Editing a minibinder against an ESAT-6-like protein

A lone tryptophan sits in a loop between two helices of the target, an ESAT-6-like protein from Lachnospiraceae. Those helices present a long strip of aliphatic and aromatic side chains, bordered by polar and charged ones, to a helical minibinder of 82 residues. Nothing here is measured in a lab: every structure and every outcome is a computed prediction.

Target sequence: MATIKVDSTAIREKAATFDSIATNIENYTEEIEREIQGMKSVWEGDAAESSVAKFENFKRAFAERKETIRNYAQFLRNAAEAYDNSERNIQNGANE

Starting binder sequence: SKKEKEKRKSIKKLIRKVKALFDAVAKLLSPDRRKKYEKEIAELEEAADKSPKSQEKYLFKLLDLINEVQAELIEENLKKLN

The two are predicted to dock like this:
Amino acid sequence: MATIKVDSTAIREKAATFDSIATNIENYTEEIEREIQGMKSVWEGDAAESSVAKFENFKRAFAERKETIRNYAQFLRNAAEAYDNSERNIQNGANE
Amino acid sequence: SKKEKEKRKSIKKLIRKVKALFDAVAKLLSPDRRKKYEKEIAELEEAADKSPKSQEKYLFKLLDLINEVQAELIEENLKKLN
């Protein structure tokens, strides 16, 4: 009887948590970008261009991380569904 | 001087927003890992109080830490599924 049971509910809850993190990344990154746009008048010269370029690199990295996190959440949901389908088929096969 | 004051104020406001992003992402770290990052942040904040250049350096270090935490969360959770 040594059956490893997958807790698909816990997996789906983790997926929702990662989606929430991705949403937070998106929302805070937009707030940060708006703040940087408002700072352009005080960020002048070569130092300003360097700082803006650094932020654009971080913005790109955050967008990639956001997409990775959302893809991971979808992977988790797909895994939970596959487990539920497999468990249902085993139960149906046991019935007659 | 006026321009320097506005730059200082804007950088401090930006640091607060970036730190809020860190806190939101760091909630899923284990307590030991979160404590490690919070210690590093406290050291950086102490150094940043000395000048506007130090505050700008702190801002970009916070962004680096956010990337590190995000990568750590993804790696740890992907490995558990494999």
């Amino acid at each position: 009887m040594a059956t490893i049971k997958v807790d698909s509910t816990a997996i789906r809850e983790k997926a929702a948590t990662f989606d929430s993190i991705a949403t937070n990344i998106e929302n805070y990154t937009e707030e940060i970008e708006r703040e940087i746009q408002g700072m352009k008048s005080v960020w002048e010269g070569d130092a300003a261009e360097s700082s803006v370029a650094k932020f654009e690199n971080f913005k790109r990295a955050f967008a990639e991380r956001k997409e990775t996190i959302r893809n991971y959440a979808q992977f988790l949901r797909n895994a939970a569904e596959a487990y539920d389908n497999s468990e249902r088929n085993i139960q149906n096969g046991a019935n007659e | 001087s006026k321009k320097e004051k506005e730059k200082r104020k804007s950088i401090k406001k930006l640091i607060r927003k970036v730190k809020a992003l860190f806190d939101a992402v760091a909630k899923l770290l284990s307590p030991d890992r979160r404590k490690k990052y919070e210690k590093e942040i406290a050291e950086l904040e102490e150094a940043a109080d000395k000048s506007p250049k130090s505050q700008e350096k702190y801002l970009f270090k916070l962004l680096d830490l956010i990337n590190e935490v995000q990568a750590e969360l993804i790696e740890e959770n992907l490995k558990k599924l494999n």

The binder meets the target with its first and third helices. Each variant is built on, and compared with, the best design so far, called the template. All edits are to the binder.

1. In the K7I+L14Y variant, predicted recognition of the target is poorer. In the template, first-helix K7 rests on target W43, while L14 nestles among target I32, E35 and I36. The variant cannot be placed reliably, so its contacts are unknown. Tyrosine may be too bulky for the leucine's niche, but either edit could be responsible. Both are dropped.

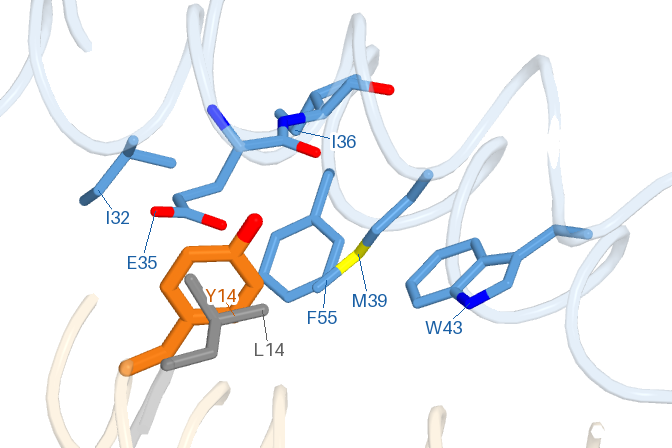
L14Y near target I32, E35, I36 and W43, with the old side chain gray, the new one orange and target residues blue. Throughout, dashed lines are the polar contacts of just the one model drawn; only those that persist from model to model count as bonds in the text.

2. L63F+N67M leaves the binder's modelled hold on the target about as it was. In the third helix, L63 touches target F58 and F62, whereas phenylalanine meets F55 and F58. Methionine at 67 trades target F58 for A61, F62 and R65, with a backbone hydrogen bond to R65. This aromatic patch seems to accept larger nonpolar side chains without rewarding them. The template stays.

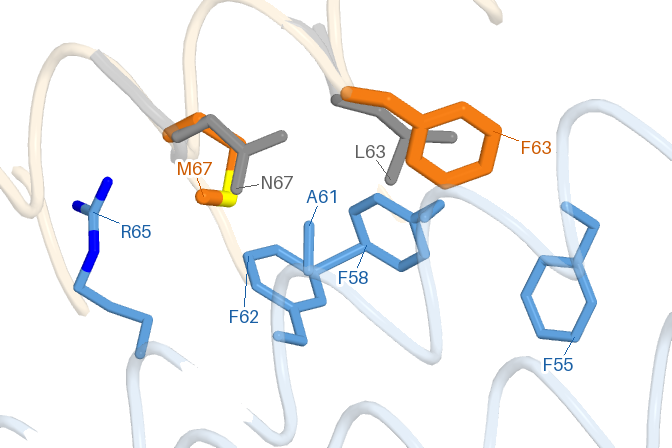
N67M and L63F beside target F55, F58, F62 and R65.

3. Checked in silico, F60E+L63V looks like a downgrade. Binder F60 lies across target S51, K54 and F58; glutamate keeps K54 and hydrogen-bonds to S50. The shorter valine at 63 leaves target F58 and F62 for K54 and F55. Uncovering F58 at both positions may contribute, though the edits cannot be separated. Neither is kept.

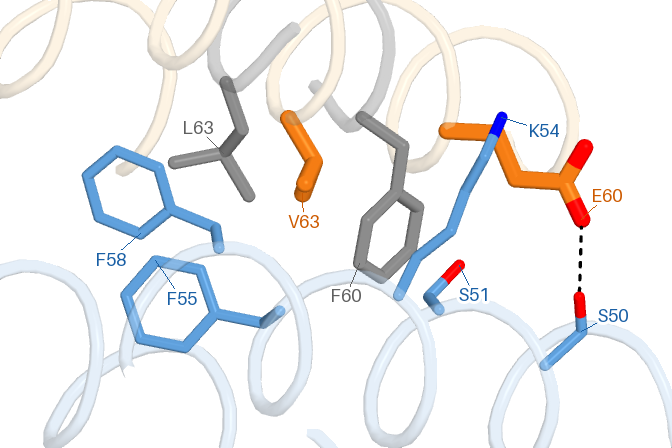
F60E and L63V near target S50, K54, F55 and F58, with the old binder laid onto the new pose.

4. With N67F+A71E, predicted recognition is essentially intact. Phenylalanine at 67 retains target F58 and adds A61, F62 and R65. Binder A71 only grazes target R65, while glutamate forms a salt bridge with it. The extra contacts bring no clear benefit, perhaps because an exposed ion pair gains little over contact with water. The template is unchanged.

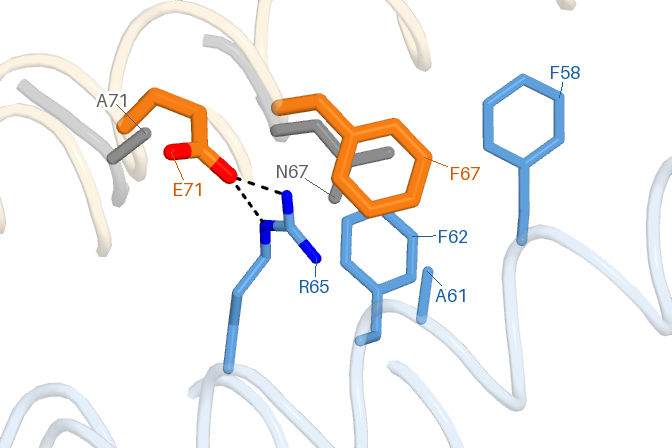
N67F and A71E beside target F58, A61, F62 and R65.

5. K17S+N77Q leaves the computed hold much the same. First-helix K17 forms a salt bridge with target E31 and touches E35; serine offers a hydrogen bond to E35 instead. Near the binder's C-terminus, glutamine at 77 preserves asparagine's contacts with target F18 and Y72 but loses the hydrogen bond to K14. Neither lost polar link appears essential here. The edits are set aside.

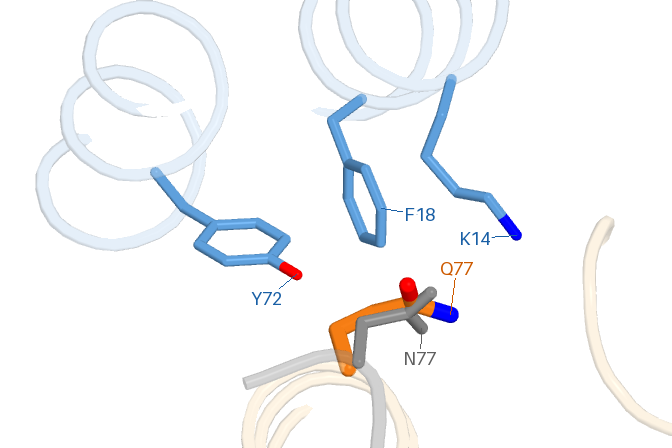
N77Q near target K14, F18 and Y72.

6. F60Y+L78M comes out of the calculation as a step down. Tyrosine at 60 hydrogen-bonds to the backbone of target A47 and touches S50, S51 and K54, but gives up F58. Methionine at 78 rests on target Y72, as leucine does. Binder L21, A24 and L28 also lose contacts, so accommodating the edits may disturb the first helix. Both are discarded.

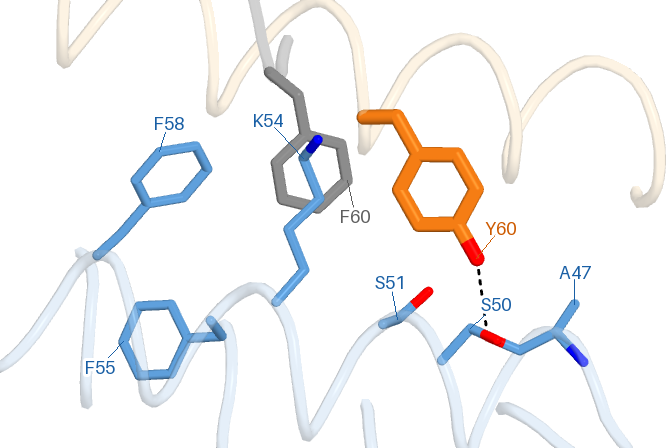
F60Y among target A47, S50, S51, K54 and F58.

7. In the E56L+N67E variant, recognition is predicted to be poorer. Leucine at 56 touches target W43 and A47 but cannot make glutamate's hydrogen bond to S51. Glutamate at 67 leaves target F58 for a salt bridge with R65, and binder L63 loses target F62. The new ion pair apparently fails to repay these losses. The template stands.

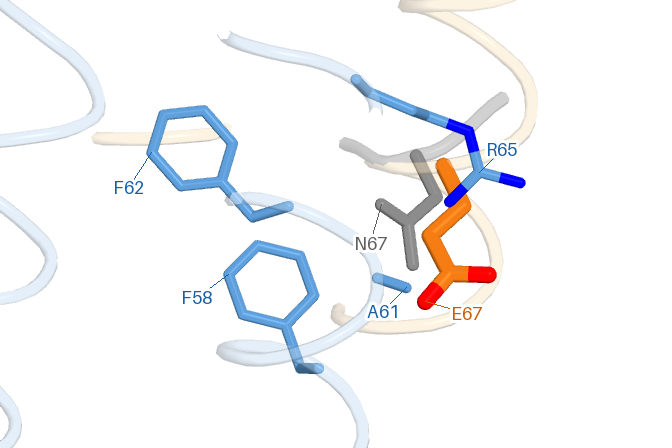
N67E beside target F58, F62 and R65.

8. L63K+N67V leaves the modelled hold far looser. In the template, both positions lean on target F58, and L63 also reaches F62. No trustworthy arrangement emerges for the variant. Placing a charged lysine against aromatic rings where leucine fits is a plausible cost, although the valine may share the blame. Neither edit survives.

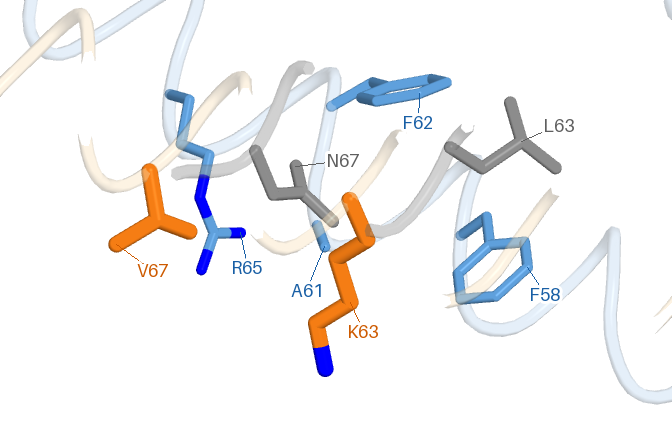
L63K and N67V near target F58, A61, F62 and R65.

9. Checked by computation, S10A+L21M looks like a wash. Alanine at 10 touches target M39 just as serine does. Methionine at 21, midway along the first helix, keeps target Y28 and F62 and swaps I25 for I32, while binder L14 loses I32. Nonpolar contact seems to be redistributed rather than increased. The template stays.

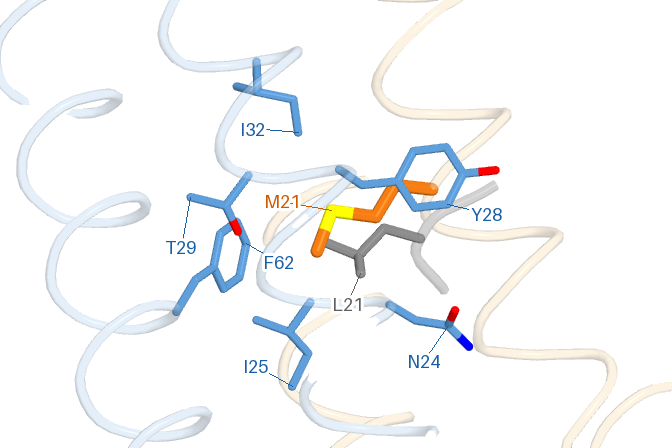
L21M among target I25, Y28, I32 and F62.

10. With K79G+L81P, predicted recognition is better. Position 79, at the end of the third helix, has no persistent target contact before or after. In the tail, L81 lies against target Y72, F75 and L76, and proline lets go of them. Binder N77 also loses contacts, while distant E56 gains target W43. Glycine and proline both tend to end helices, but the contacts do not explain the improvement. This variant becomes the template.

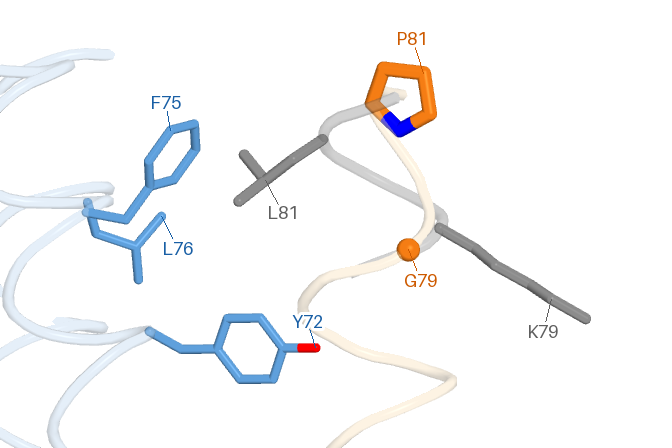
L81P and K79G near target Y72, F75 and L76.

11. K7M+K13R leaves the computed hold tighter. Methionine at 7 touches target V42 and W43, as lysine does in this template, and its flexible, uncharged chain plausibly suits that nonpolar loop. Arginine at 13 keeps contact with target E35 and adds a salt bridge that lysine lacks in the current template. Either edit could supply the gain, and both are carried forward.

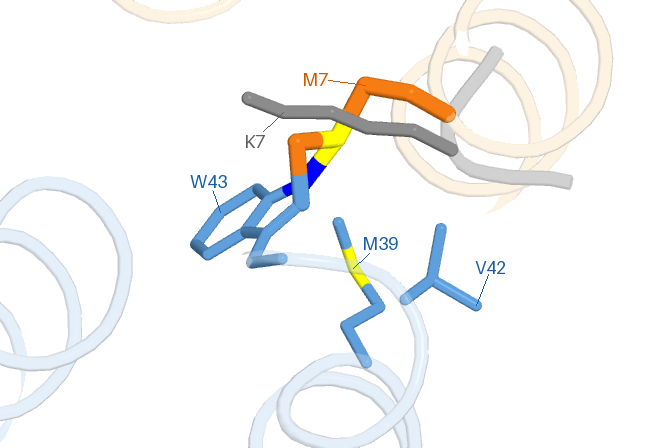
K7M beside target M39, V42 and W43.

12. In silico, A24L+N67M looks like a large downgrade. Leucine at 24 touches target N24, as alanine does. Binder N67 now hydrogen-bonds to target R65; methionine keeps only the backbone bond, while lying against A61, F62 and R65. Binder L21 and Q70 both lose target F62. N67M was tolerated in variant 2, so crowding at 24 is a suspect, but the template and partner edit differ. Both edits are dropped.

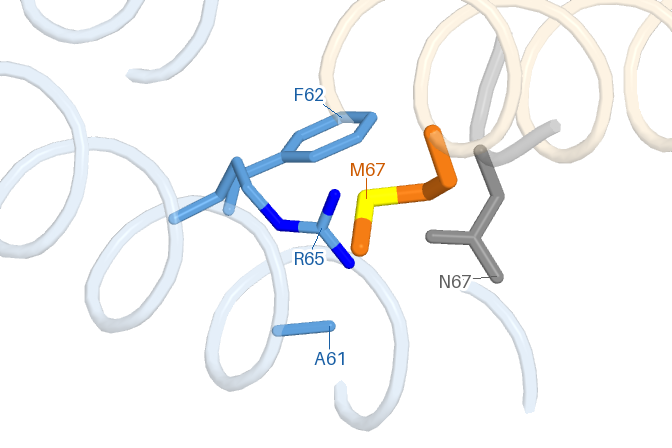
N67M beside target A61, F62 and R65.

13. In the E56Q+F60N variant, predicted recognition is better. Binder E56 touches target W43 and hydrogen-bonds to S51; glutamine hydrogen-bonds to both and to the backbone of A47. Asparagine at 60 gives up target F55 and F58, keeps K54, and hydrogen-bonds to the side chain and backbone of S51. Amides both donate and accept hydrogen bonds, which may suit this polar stretch. The binder also shifts, bringing its L14 onto target W43 and its N67 into hydrogen bonds with target N57 and the backbone of K54 and F58. The pair enters the template.

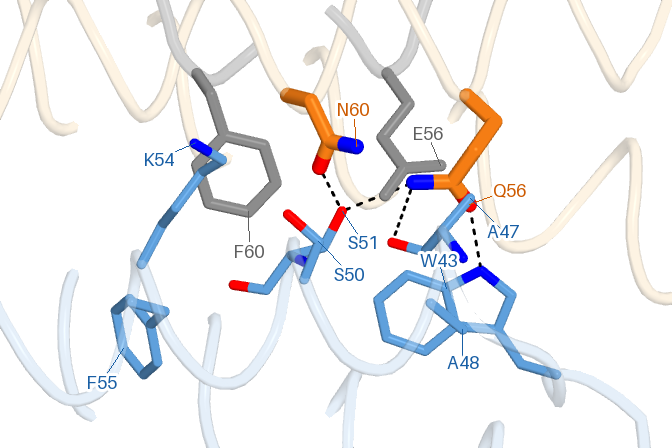
F60N and E56Q near target W43, A47, S51 and K54.

14. Q70D+K80N leaves the predicted hold much looser. Third-helix Q70 lies along target F58, A61 and R65 and hydrogen-bonds to R65. The shorter aspartate forms a salt bridge with R65 and touches F62, but abandons F58 and A61. Binder Q56 also loses its bond to target W43. Position 80 stays clear of the target either way, so aspartate is the likelier cause. The template is retained.

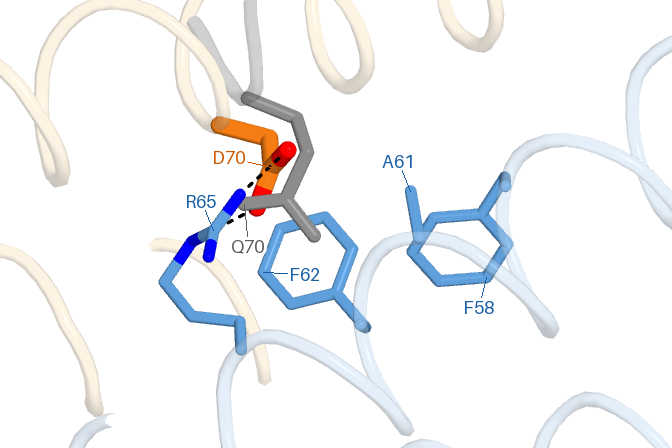
Q70D among target F58, A61, F62 and R65.

15. Checked in the model, A24G+N67V looks like a downgrade. In the shifted pose, binder A24 fits against target I25 and Y28; glycine loses both and may also weaken the helix. Valine at 67 still touches target F58 but cannot make asparagine's hydrogen bonds. New contacts from binder N77 and L78 apparently do not compensate. Neither edit is adopted.

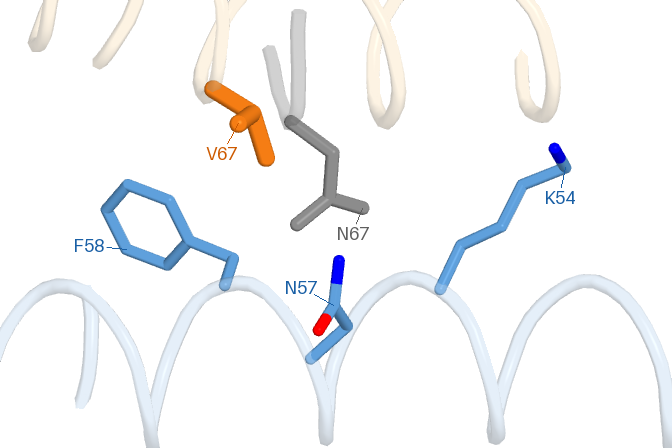
N67V beside target K54, N57 and F58.

16. With L14I+N67D, computed recognition is far poorer. Binder L14 spans target I32, E35, I36, M39 and W43, whereas isoleucine, branching closer to the backbone, misses I32 and I36. Aspartate at 67 makes no lasting contact. It resembles asparagine in shape but lacks the donor that backbone carbonyls need, which may explain its disengagement. The template stands.

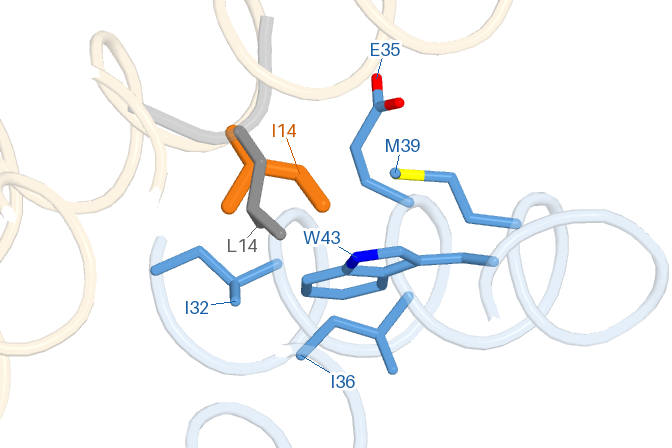
L14I among target I32, E35, I36, M39 and W43.

17. I66Y+N67S leaves the modelled hold far looser. Tyrosine at 66 meets target F58, as isoleucine does, and finds no new partner. Serine at 67 is polar but probably too short to reach asparagine's partners, and falls out of contact. In the first helix, binder M7, K17 and L21 lose contacts too. Both edits are discarded.

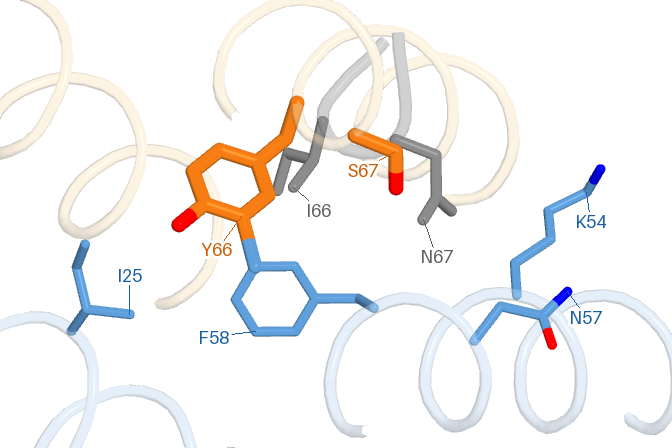
N67S and I66Y near target I25, K54, N57 and F58.

18. By computation, L59I+N67G is a large step down. Isoleucine at 59 keeps leucine's contact with target W43 and adds M39, while binder L14 loses both. Glycine at 67 forfeits the hydrogen bonds and merely brushes target R65. Every replacement of N67 in this template accompanies a decline, suggesting that its amide matters, although each comes with a second edit. The template stays.

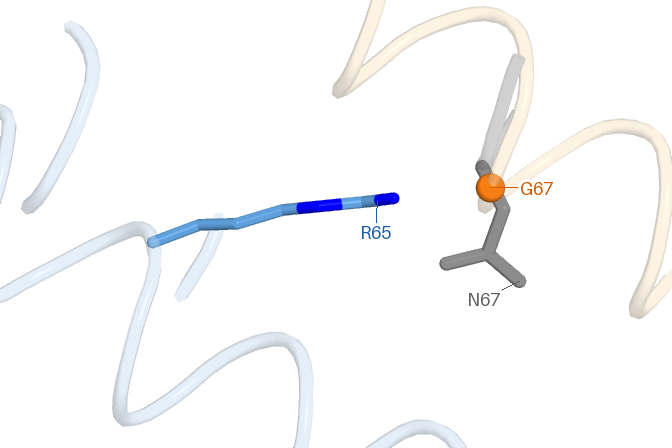
N67G near target R65, with the old binder laid onto the new pose.

19. In the Q56E+L73D variant, predicted recognition is much poorer. Glutamate at 56 keeps the hydrogen bond to target W43 but loses S51 and A47. Binder L73 rests against target R65, yet aspartate forms no stable contact there despite its opposite charge. Binder N67 also loses its bond to the backbone of target K54. The lost contacts fit a preference for glutamine at 56, but L73D prevents a clean test. Neither edit is kept.

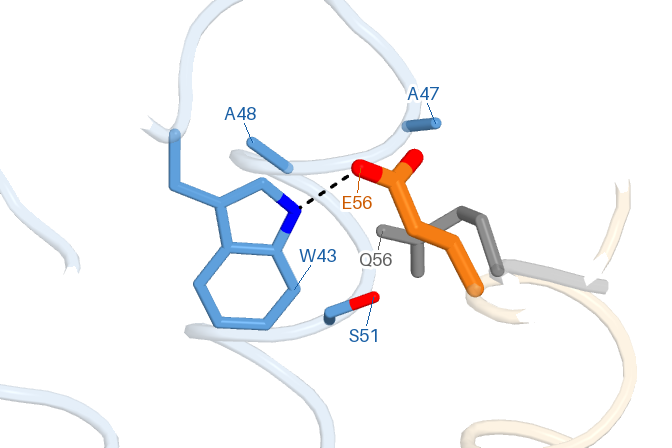
Q56E beside target W43, A47, A48 and S51.

The best design overall is variant 13, which carries K7M+K13R+E56Q+F60N+K79G+L81P. It is predicted to engage the target far better than the starting binder, with a confidently modelled interface.

Final binder sequence: SKKEKEMRKSIKRLIRKVKALFDAVAKLLSPDRRKKYEKEIAELEEAADKSPKSQQKYLNKLLDLINEVQAELIEENLGKPN

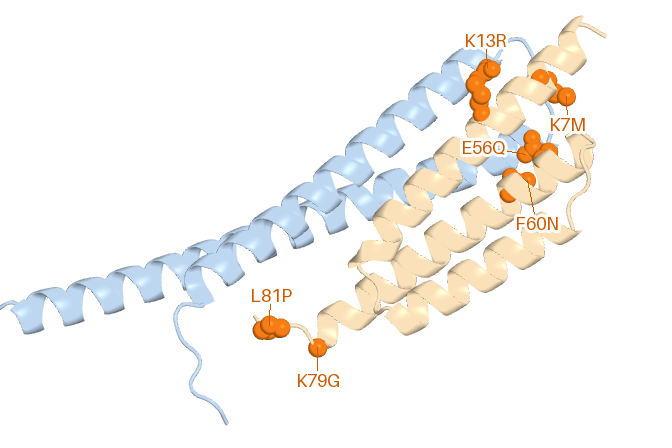
The whole final complex, with the target pale blue, the binder pale orange and side chains that differ from the start as orange spheres.

What does this target want? Since all edits come in pairs, preferences at single positions are inferences. Along the binder's first helix, the predictions favor well-fitted nonpolar side chains: methionine at 7 against target V42 and W43, leucine at 14 between target I32 and W43, leucine at 21 by target I25, Y28 and F58, and a small alanine at 24. Binder R13 and K17 complement target E35 and E31 along the edge.

On the third helix, the predictions favor neutral amides. Binder Q56 and N60 hydrogen-bond around target W43, A47 and S51, N67 bonds to target N57 and the nearby backbone, and Q70 reaches target R65. Among them, position 63 appears to need a sizeable nonpolar side chain near target F55 and F58. The tail need not grip the target.

The predictions argue against reshaping L14, enlarging or removing the side chain at 24, putting lysine at 63, and replacing N67 once its hydrogen bonds have formed. They also give no support to adding acids near target R65: even where a salt bridge appears, the variant is no better.